# Fitting a nanobody to a Streptomyces MDMPI C-terminal domain-containing protein

A helical tryptophan is the landmark of this site on an MDMPI C-terminal domain-containing protein from Streptomyces. Another helix contributes a phenylalanine and several acidic side chains. All structures and binding effects described here are computed predictions, not measurements.

Target sequence: MHRYDAEAARGGTPSPIAPDFAVDGIDELLRGFHARSRSRLRSEEPRVLRVRAVDAGPDAVWTVRLSAEPPVTVRTAEGPAEAELSGPADRLYLALWNRTEVPRVTGDASLAALWRERAGI

Starting nanobody: DVQLVESGGGLVQPGGSLRLSCAASESIFSLHPMAWYRQGPGEQRELVAVILKSGRTNYADSVKGRFTISRDNAKNMVYLLMSNLRPEDTAVYYCNRLGGGPWGQGTQVTVSS

The two are predicted to dock like this:
């Protein structure tokens, strides 16, 4: 019986964060912290941002509705979104919690920039 | 002013156990996933264990089943219980929020061969 090798990436160490753990972490950030009045994530006009973990199944998607009130986030891919932040769950998780560059941004770049400016916790 | 103070390191025999402690300013603990990292001689700092605010945990494969991360939010403490230690676990251990930030001095763990 041969040993199965987990190939380490050349030159870099992958995050040890499993996709399902990363999804829980993203959910905790978006539906937990940012749903509270302490969150500084606000928009004078209604805006819709989507977040998607592309390797963690169809339910790993969040739709963030921004307004003058605390954001409301639901787990859905339905409806329009003005921008989408996406990527592999582990990289997306780290980027969102640390407000660093996300793996992929599509749509309205100003909305993605709002995240990086206001989403500090 | 954010400060991280790691403690509990030391010299231990292979197969032994240590409990590391991390004290931080209360705002960090109430708001963030917390993590332990380690840096061996000549190596890059690597993520060892993560604990979410909810209490859910995740571990690097190299330590899974041997290390346990926990937190006490009332005391602003994070812990790493290390058991069945190996020489390759020798490193300076650091706590921080997930993704890093200002680092403390760390605590040295040395597992003698």
């Amino acid at each position: 019986m041969h040993r199965y090798d987990a190939e380490a990436a050349r030159g870099g160490t992958p995050s040890p964060i499993a996709p399902d753990f990363a999804v829980d972490g993203i959910d905790e950030l978006l539906r937990g912290f940012h749903a509270r009045s302490r969150s500084r994530l606000r928009s004078e006009e209604p805006r819709v941002l989507r977040v998607r973990a592309v390797d963690a199944g169809p339910d790993a998607v969040w739709t963030v509705r921004l307004s003058a009130e605390p954001p409301v986030t639901v787990r859905t891919a339905e409806g329009p979104a003005e921008a989408e932040l996406s990527g592999p769950a582990d990289r997306l998780y780290l980027a969102l919690w640390n407000r660093t560059e996300v793996p992929r941004v599509t749509g309205d770049a100003s909305l993605a920039a709002l995240w990086r400016e206001r989403a500090g916790i | 002013d954010v400060q991280l103070v790691e403690s509990g390191g030391g010299l231990v025999q292979p197969g032994g156990s240590l409990r590391l402690s991390c004290a931080a300013s209360e705002s960090i603990f109430s708001l963030h996933p917390m993590a332990w990292y380690r840096q061996g001689p000549g190596e890059q700092r690597e993520l060892v264990a993560v604990i979410l605010k909810s209490g859910r945990t995740n571990y690097a494969d190299s330590v899974k089943g041997r290390f346990t991360i926990s937190r006490d939010n009332a005391k602003n403490m994070v812990y790493l219980l290390m058991s069945n230690l190996r020489p390759e676990d020798t490193a300076v251990y650091y706590c921080n929020r997930l993704g890093g930030g200002p680092w403390g001095q760390g605590t040295q763990v040395t597992v003698s061969s």

Numbering is sequential along each chain. Initially, binder Pro33 rests on target Trp97, CDR2 covers target Phe21 and its acidic neighbours, and binder Leu98 meets target Tyr93 and Leu94. Each variant is built on the running best and compared with it.

## P33R

What happens when arginine replaces this CDR1 proline?

Result: Predicted affinity decreases. The proline packs against target Trp97, whereas the arginine variant cannot be placed reliably, leaving its contacts unknown.

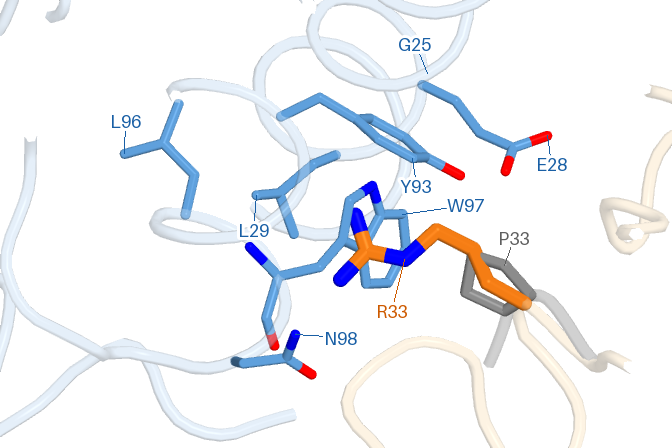
P33R, overlaid on the earlier pose near target Tyr93 and Trp97, with the old side chain gray, the new orange and target residues blue. Only one of the repeated predictions is pictured each time, with dashes for its possible hydrogen bonds; some don't hold up in repeat predictions, and the text doesn't count them.

## N58W

How does tryptophan fare at CDR2 position 58?

Result: Predicted affinity is lower. Asparagine lies against target Phe21. Tryptophan may be too bulky, although no dependable pose confirms this.

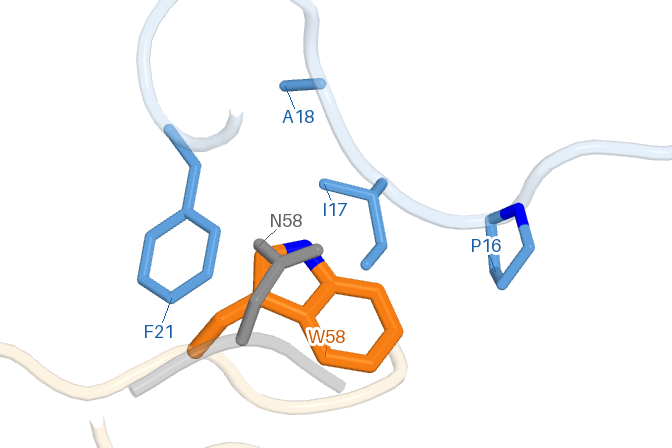
N58W beside target Pro16 and Phe21.

## G100A

Does adding one methyl group to CDR3 matter?

Result: Predicted affinity increases greatly, making this the running best. Glycine has no steady target contact, and alanine only grazes target Asn98. However, the pose shifts, bringing binder Lys53 against target Glu28 and binder Leu98 against target Trp97, so the benefit may be indirect.

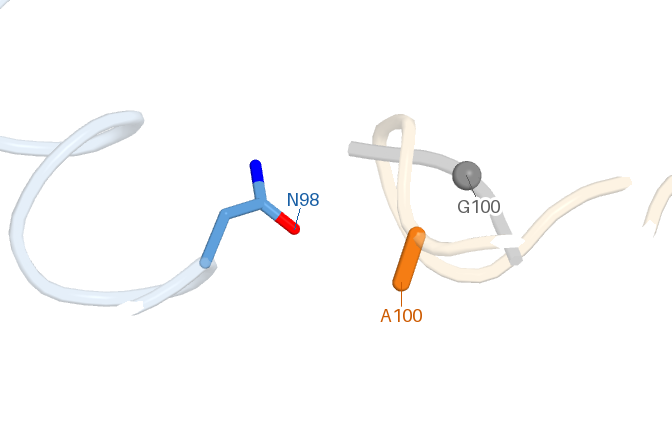
G100A beside target Asn98.

## R56K/N58G

What do lysine and glycine do together in CDR2?

Result: The pair is predicted to stabilize the complex and is carried forward. Lysine preserves arginine's salt bridges to target Asp20 and Asp24 and its packing on Phe21. Glycine gives up a hydrogen bond to the backbone of target Ala18 and only brushes Pro16 and Phe21. The shifted pose may fit better, but neither replacement can be credited alone.

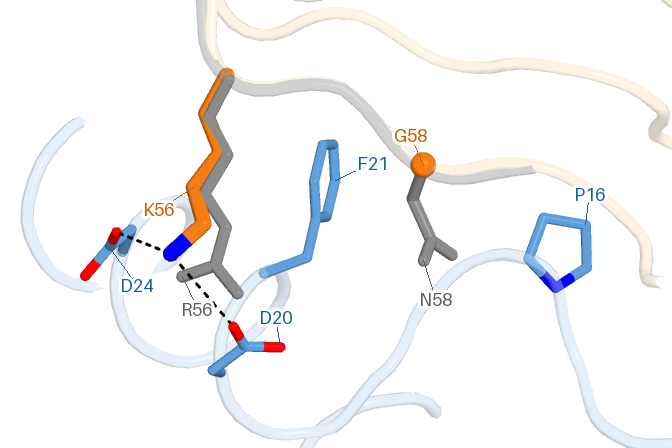
R56K/N58G near target Pro16, Asp20, Phe21 and Asp24, with the old binder overlaid on the new pose.

## L98I/G99A

What follows from placing isoleucine and alanine side by side in CDR3?

Result: Predicted affinity decreases. Both reach target Trp97, but packing on target Leu94 disappears, as do the backbone hydrogen bonds from binder residues 97 and 98 to target Arg99. These losses probably outweigh the new contacts.

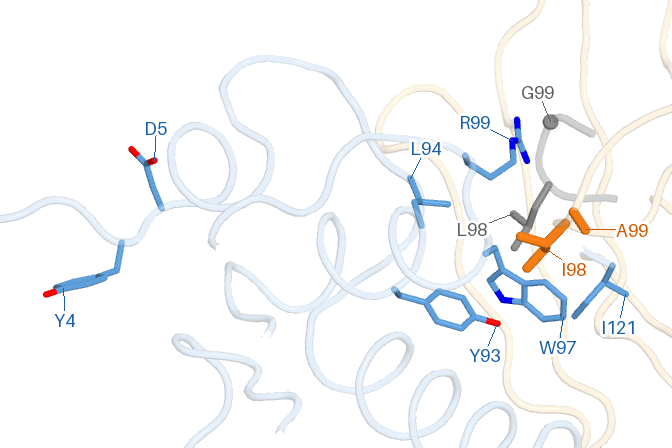
L98I/G99A among target Tyr93, Leu94, Trp97 and Arg99.

## G58W

With glycine now at position 58, how does tryptophan compare?

Result: Predicted affinity is much lower. Tryptophan covers target Ser15, Pro16, Ile17 and Phe21 and hydrogen-bonds to the Pro16 backbone. Yet the binder shifts, and its Leu31, Leu47 and Lys56 lose packing on target Phe33, Pro16 and Asp20, respectively. Accommodating the ring apparently costs more than it returns.

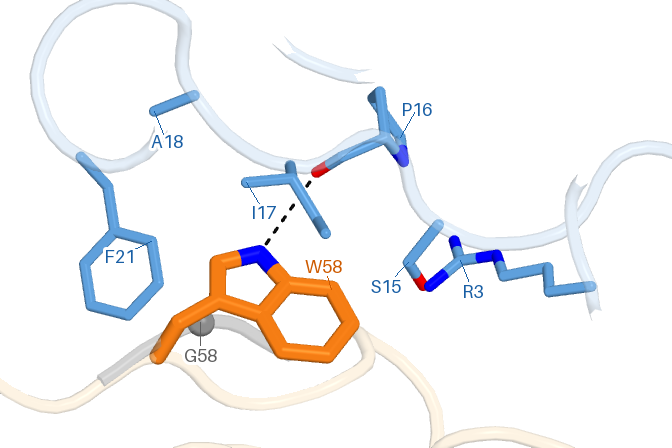
G58W beside target Ser15, Pro16, Ile17 and Phe21.

## L52G/L98G

What if leucines in CDR2 and CDR3 both become glycine?

Result: This is predicted to destabilize the complex severely. Binder Leu52 packs against target Phe21, Asp24, Gly25 and Tyr93, and binder Leu98 against target Tyr93 and Leu94. The glycines make only glancing contacts in a different pose. Lost hydrophobic packing is a likely cause, though each position's share is unknown.

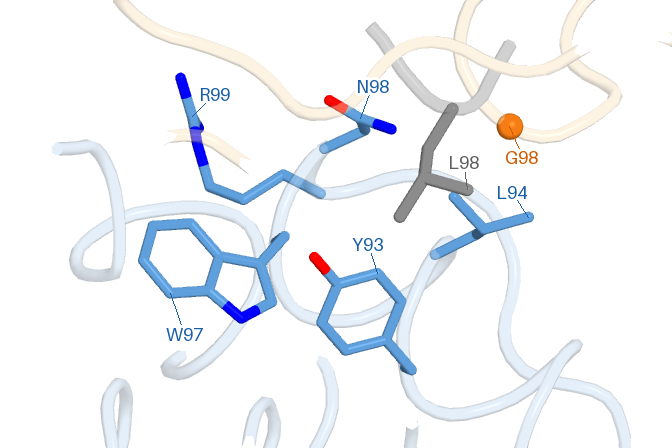
The L98G replacement near target Tyr93, Leu94 and Asn98.

## S54N

How does exchanging one polar CDR2 residue for another play out?

Result: Predicted affinity decreases sharply. Both residues hydrogen-bond through their backbone to target Glu28. Elsewhere, binder Leu31 loses target Phe33, but the contacts do not readily explain so large an effect.

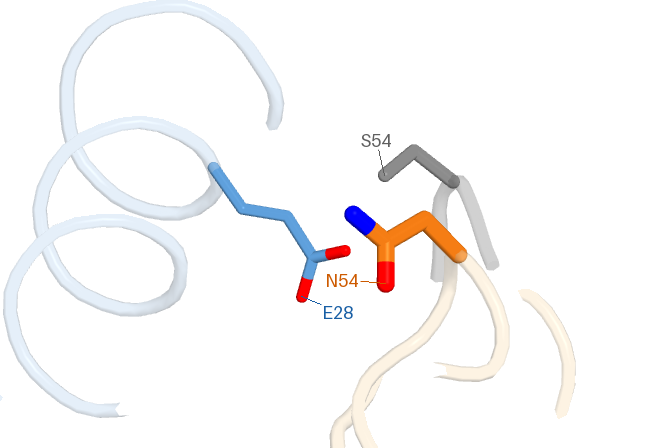
S54N beside target Glu28.

## L98F

What does an aromatic ring do at position 98?

Result: Predicted affinity is far lower. Phenylalanine keeps leucine's packing partners and adds target Ile17 and Trp97, but both backbone hydrogen bonds to target Arg99 vanish. Leucine's shape may be what lets the loop pack and hydrogen-bond at once.

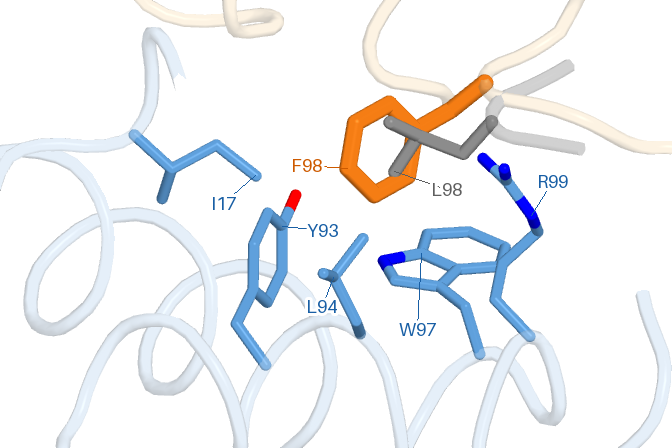
L98F among target Ile17, Tyr93, Leu94, Trp97 and Arg99.

## K56I

What happens when position 56 turns hydrophobic?

Result: The replacement is predicted to destabilize the complex greatly. Isoleucine still touches target Phe21 and Asp24 but cannot form lysine's salt bridges to Asp20 and Asp24. Binder Lys53 also loses packing on target Glu28. This acidic patch appears to need a positive partner.

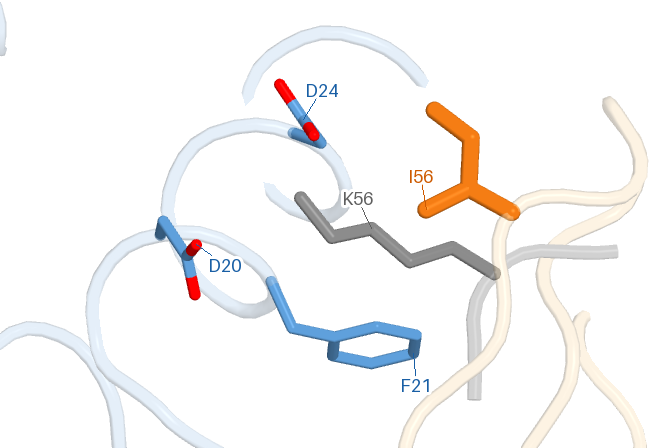
K56I facing target Asp20, Phe21 and Asp24.

## G99A

How does alanine at position 99 behave on its own?

Result: Predicted affinity is lower. Glycine skims target Arg99, while alanine settles against target Trp97. The pose shifts and adds packing on target Pro16 and Ile17, but binder Arg97 loses its backbone hydrogen bond to target Arg99, plausibly the more valuable interaction.

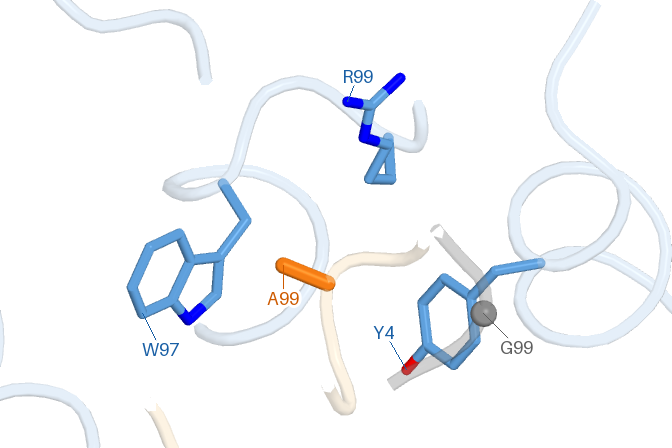
G99A near target Trp97 and Arg99, with the old binder overlaid on the new pose.

## G58Y

Does tyrosine suit position 58?

Result: Predicted affinity decreases steeply. No reliable pose emerges to compare with glycine's light touch on target Pro16 and Phe21. Together with the tryptophan variants, this suggests little room for rings.

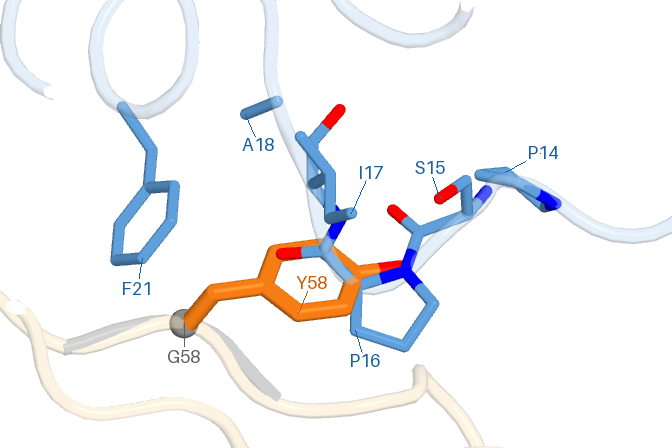
G58Y, overlaid on the earlier pose, near target Pro16, Ile17 and Phe21.

## G99V

What about a branched side chain at position 99?

Result: Valine is predicted to destabilize the complex. It packs against target Trp97 and Arg99, yet binder Arg97 again loses its backbone hydrogen bond. Glycine may permit a loop conformation that alanine and valine disfavor.

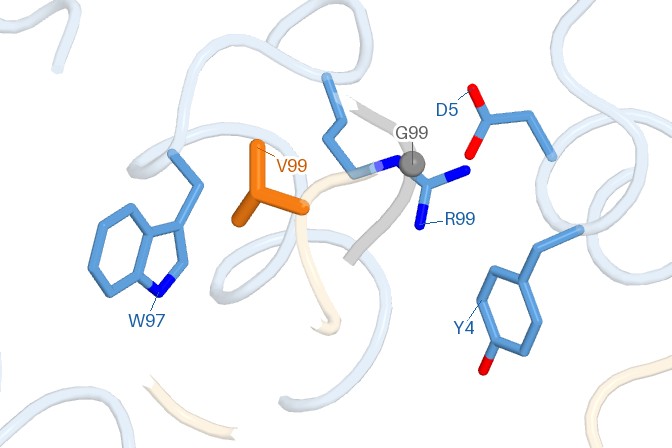
G99V beside target Trp97 and Arg99.

## Y59R

Does a positive charge at CDR2 position 59 make a difference?

Result: Predicted affinity is essentially unchanged, and the running best keeps tyrosine. Either residue scarcely reaches target Pro16, suggesting a peripheral position. New packing between binder Val50 and target Ile17 brings no evident benefit.

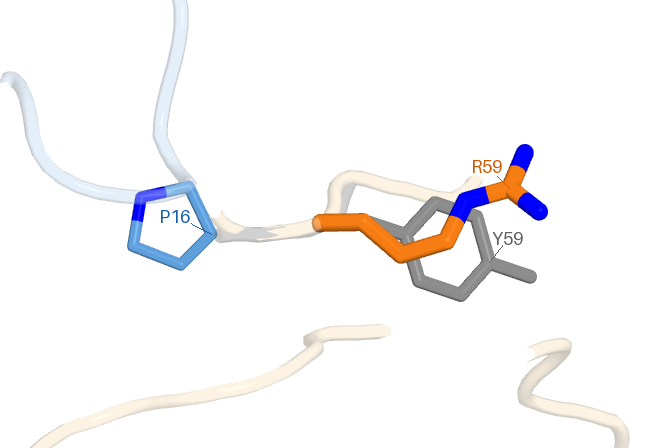
Y59R beside target Pro16.

## P33I

How does isoleucine compare with proline in CDR1?

Result: Predicted affinity is much lower. Isoleucine keeps the contact with target Trp97 and adds Tyr93, but the pose shifts, separating binder Leu31 from target Arg38 and binder His32 from target Ile121. Proline's compact, rigid ring may position the loop, which would also fit the arginine outcome.

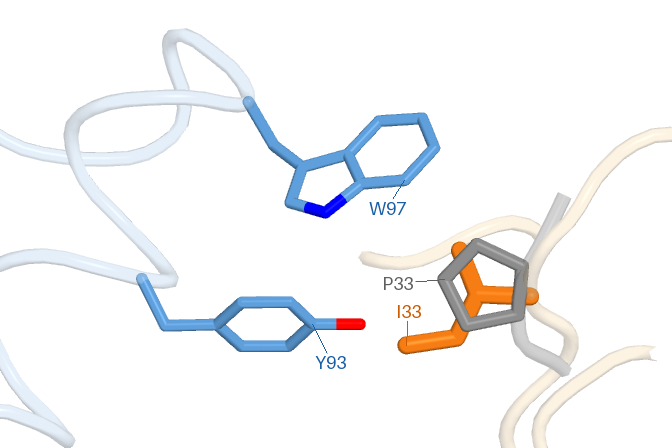
P33I beside target Tyr93 and Trp97.

## L52M/G58N

What comes of pairing methionine at 52 with the original asparagine at 58?

Result: Predicted affinity decreases. Methionine trades leucine's contact with target Tyr93 for Glu28, and asparagine hydrogen-bonds to the target backbone at Pro16 and Ala18. In the shifted pose, however, binder Lys56 loses its salt bridge to target Asp20. That loss may contribute, and either replacement could be responsible.

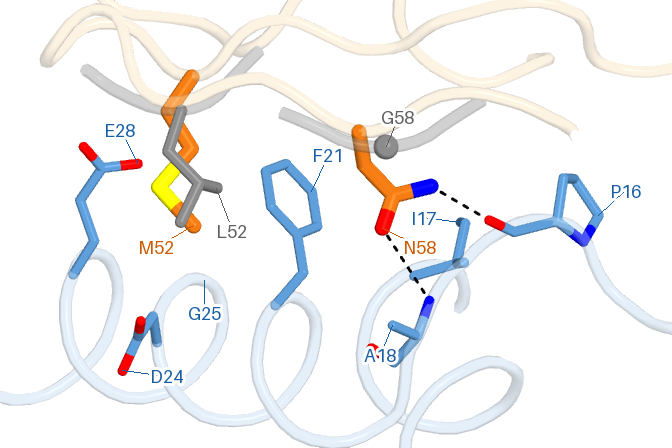
L52M/G58N near target Pro16, Ala18, Phe21 and Glu28.

## H32M

What happens when methionine replaces the CDR1 histidine?

Result: Predicted affinity is higher, and this variant becomes the running best. Both residues pack against target Trp97 and Ile121, while binder Leu31 loses its contact with target Arg38. A flexible, nonpolar chain may fit these hydrophobic partners better, though the contacts alone do not explain the gain.

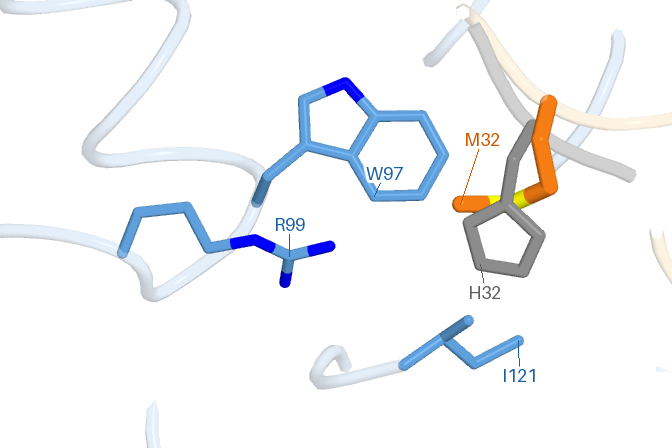
H32M beside target Trp97 and Ile121.

## H32M/R56K/N58G/G100A

The overall best design carries these four replacements. Its interface is modelled with confidence, and its predicted affinity is far higher than the starting nanobody's.

Final sequence: DVQLVESGGGLVQPGGSLRLSCAASESIFSLMPMAWYRQGPGEQRELVAVILKSGKTGYADSVKGRFTISRDNAKNMVYLLMSNLRPEDTAVYYCNRLGAGPWGQGTQVTVSS

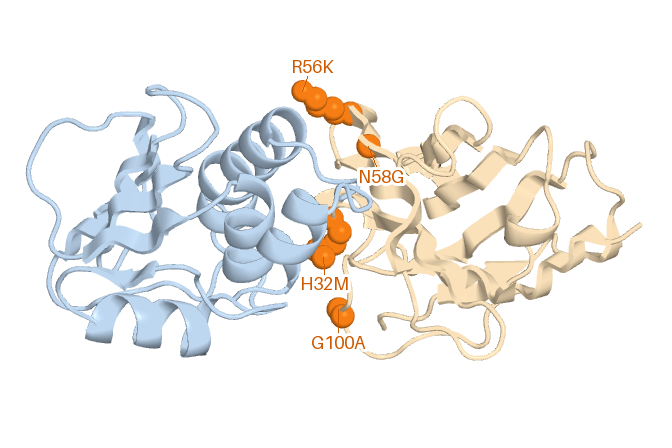
The final complex, with the target pale blue, the binder pale orange and side chains that differ from the start as orange spheres.

## What this target wants from a binder

Around target Trp97, the predictions favor nonpolar packing from binder Met32 and Pro33. Along the target's acidic helix, they favor a positive side chain at binder position 56 for target Asp20 and Asp24, with binder Leu52 covering target Phe21. The backbones of binder Lys53 and Ser54 engage target Glu28, and serine is preferred to asparagine at 54.

In CDR3, the favored combination is Leu98, Gly99 and Ala100, which packs against target Tyr93 while keeping backbone hydrogen bonds to target Arg99.

The predictions argue against aromatic rings at binder position 58, where the best design has glycine, against losing the charge at 56, and against adding a side chain at 99. On this surface, extra local packing often comes at the expense of interactions elsewhere.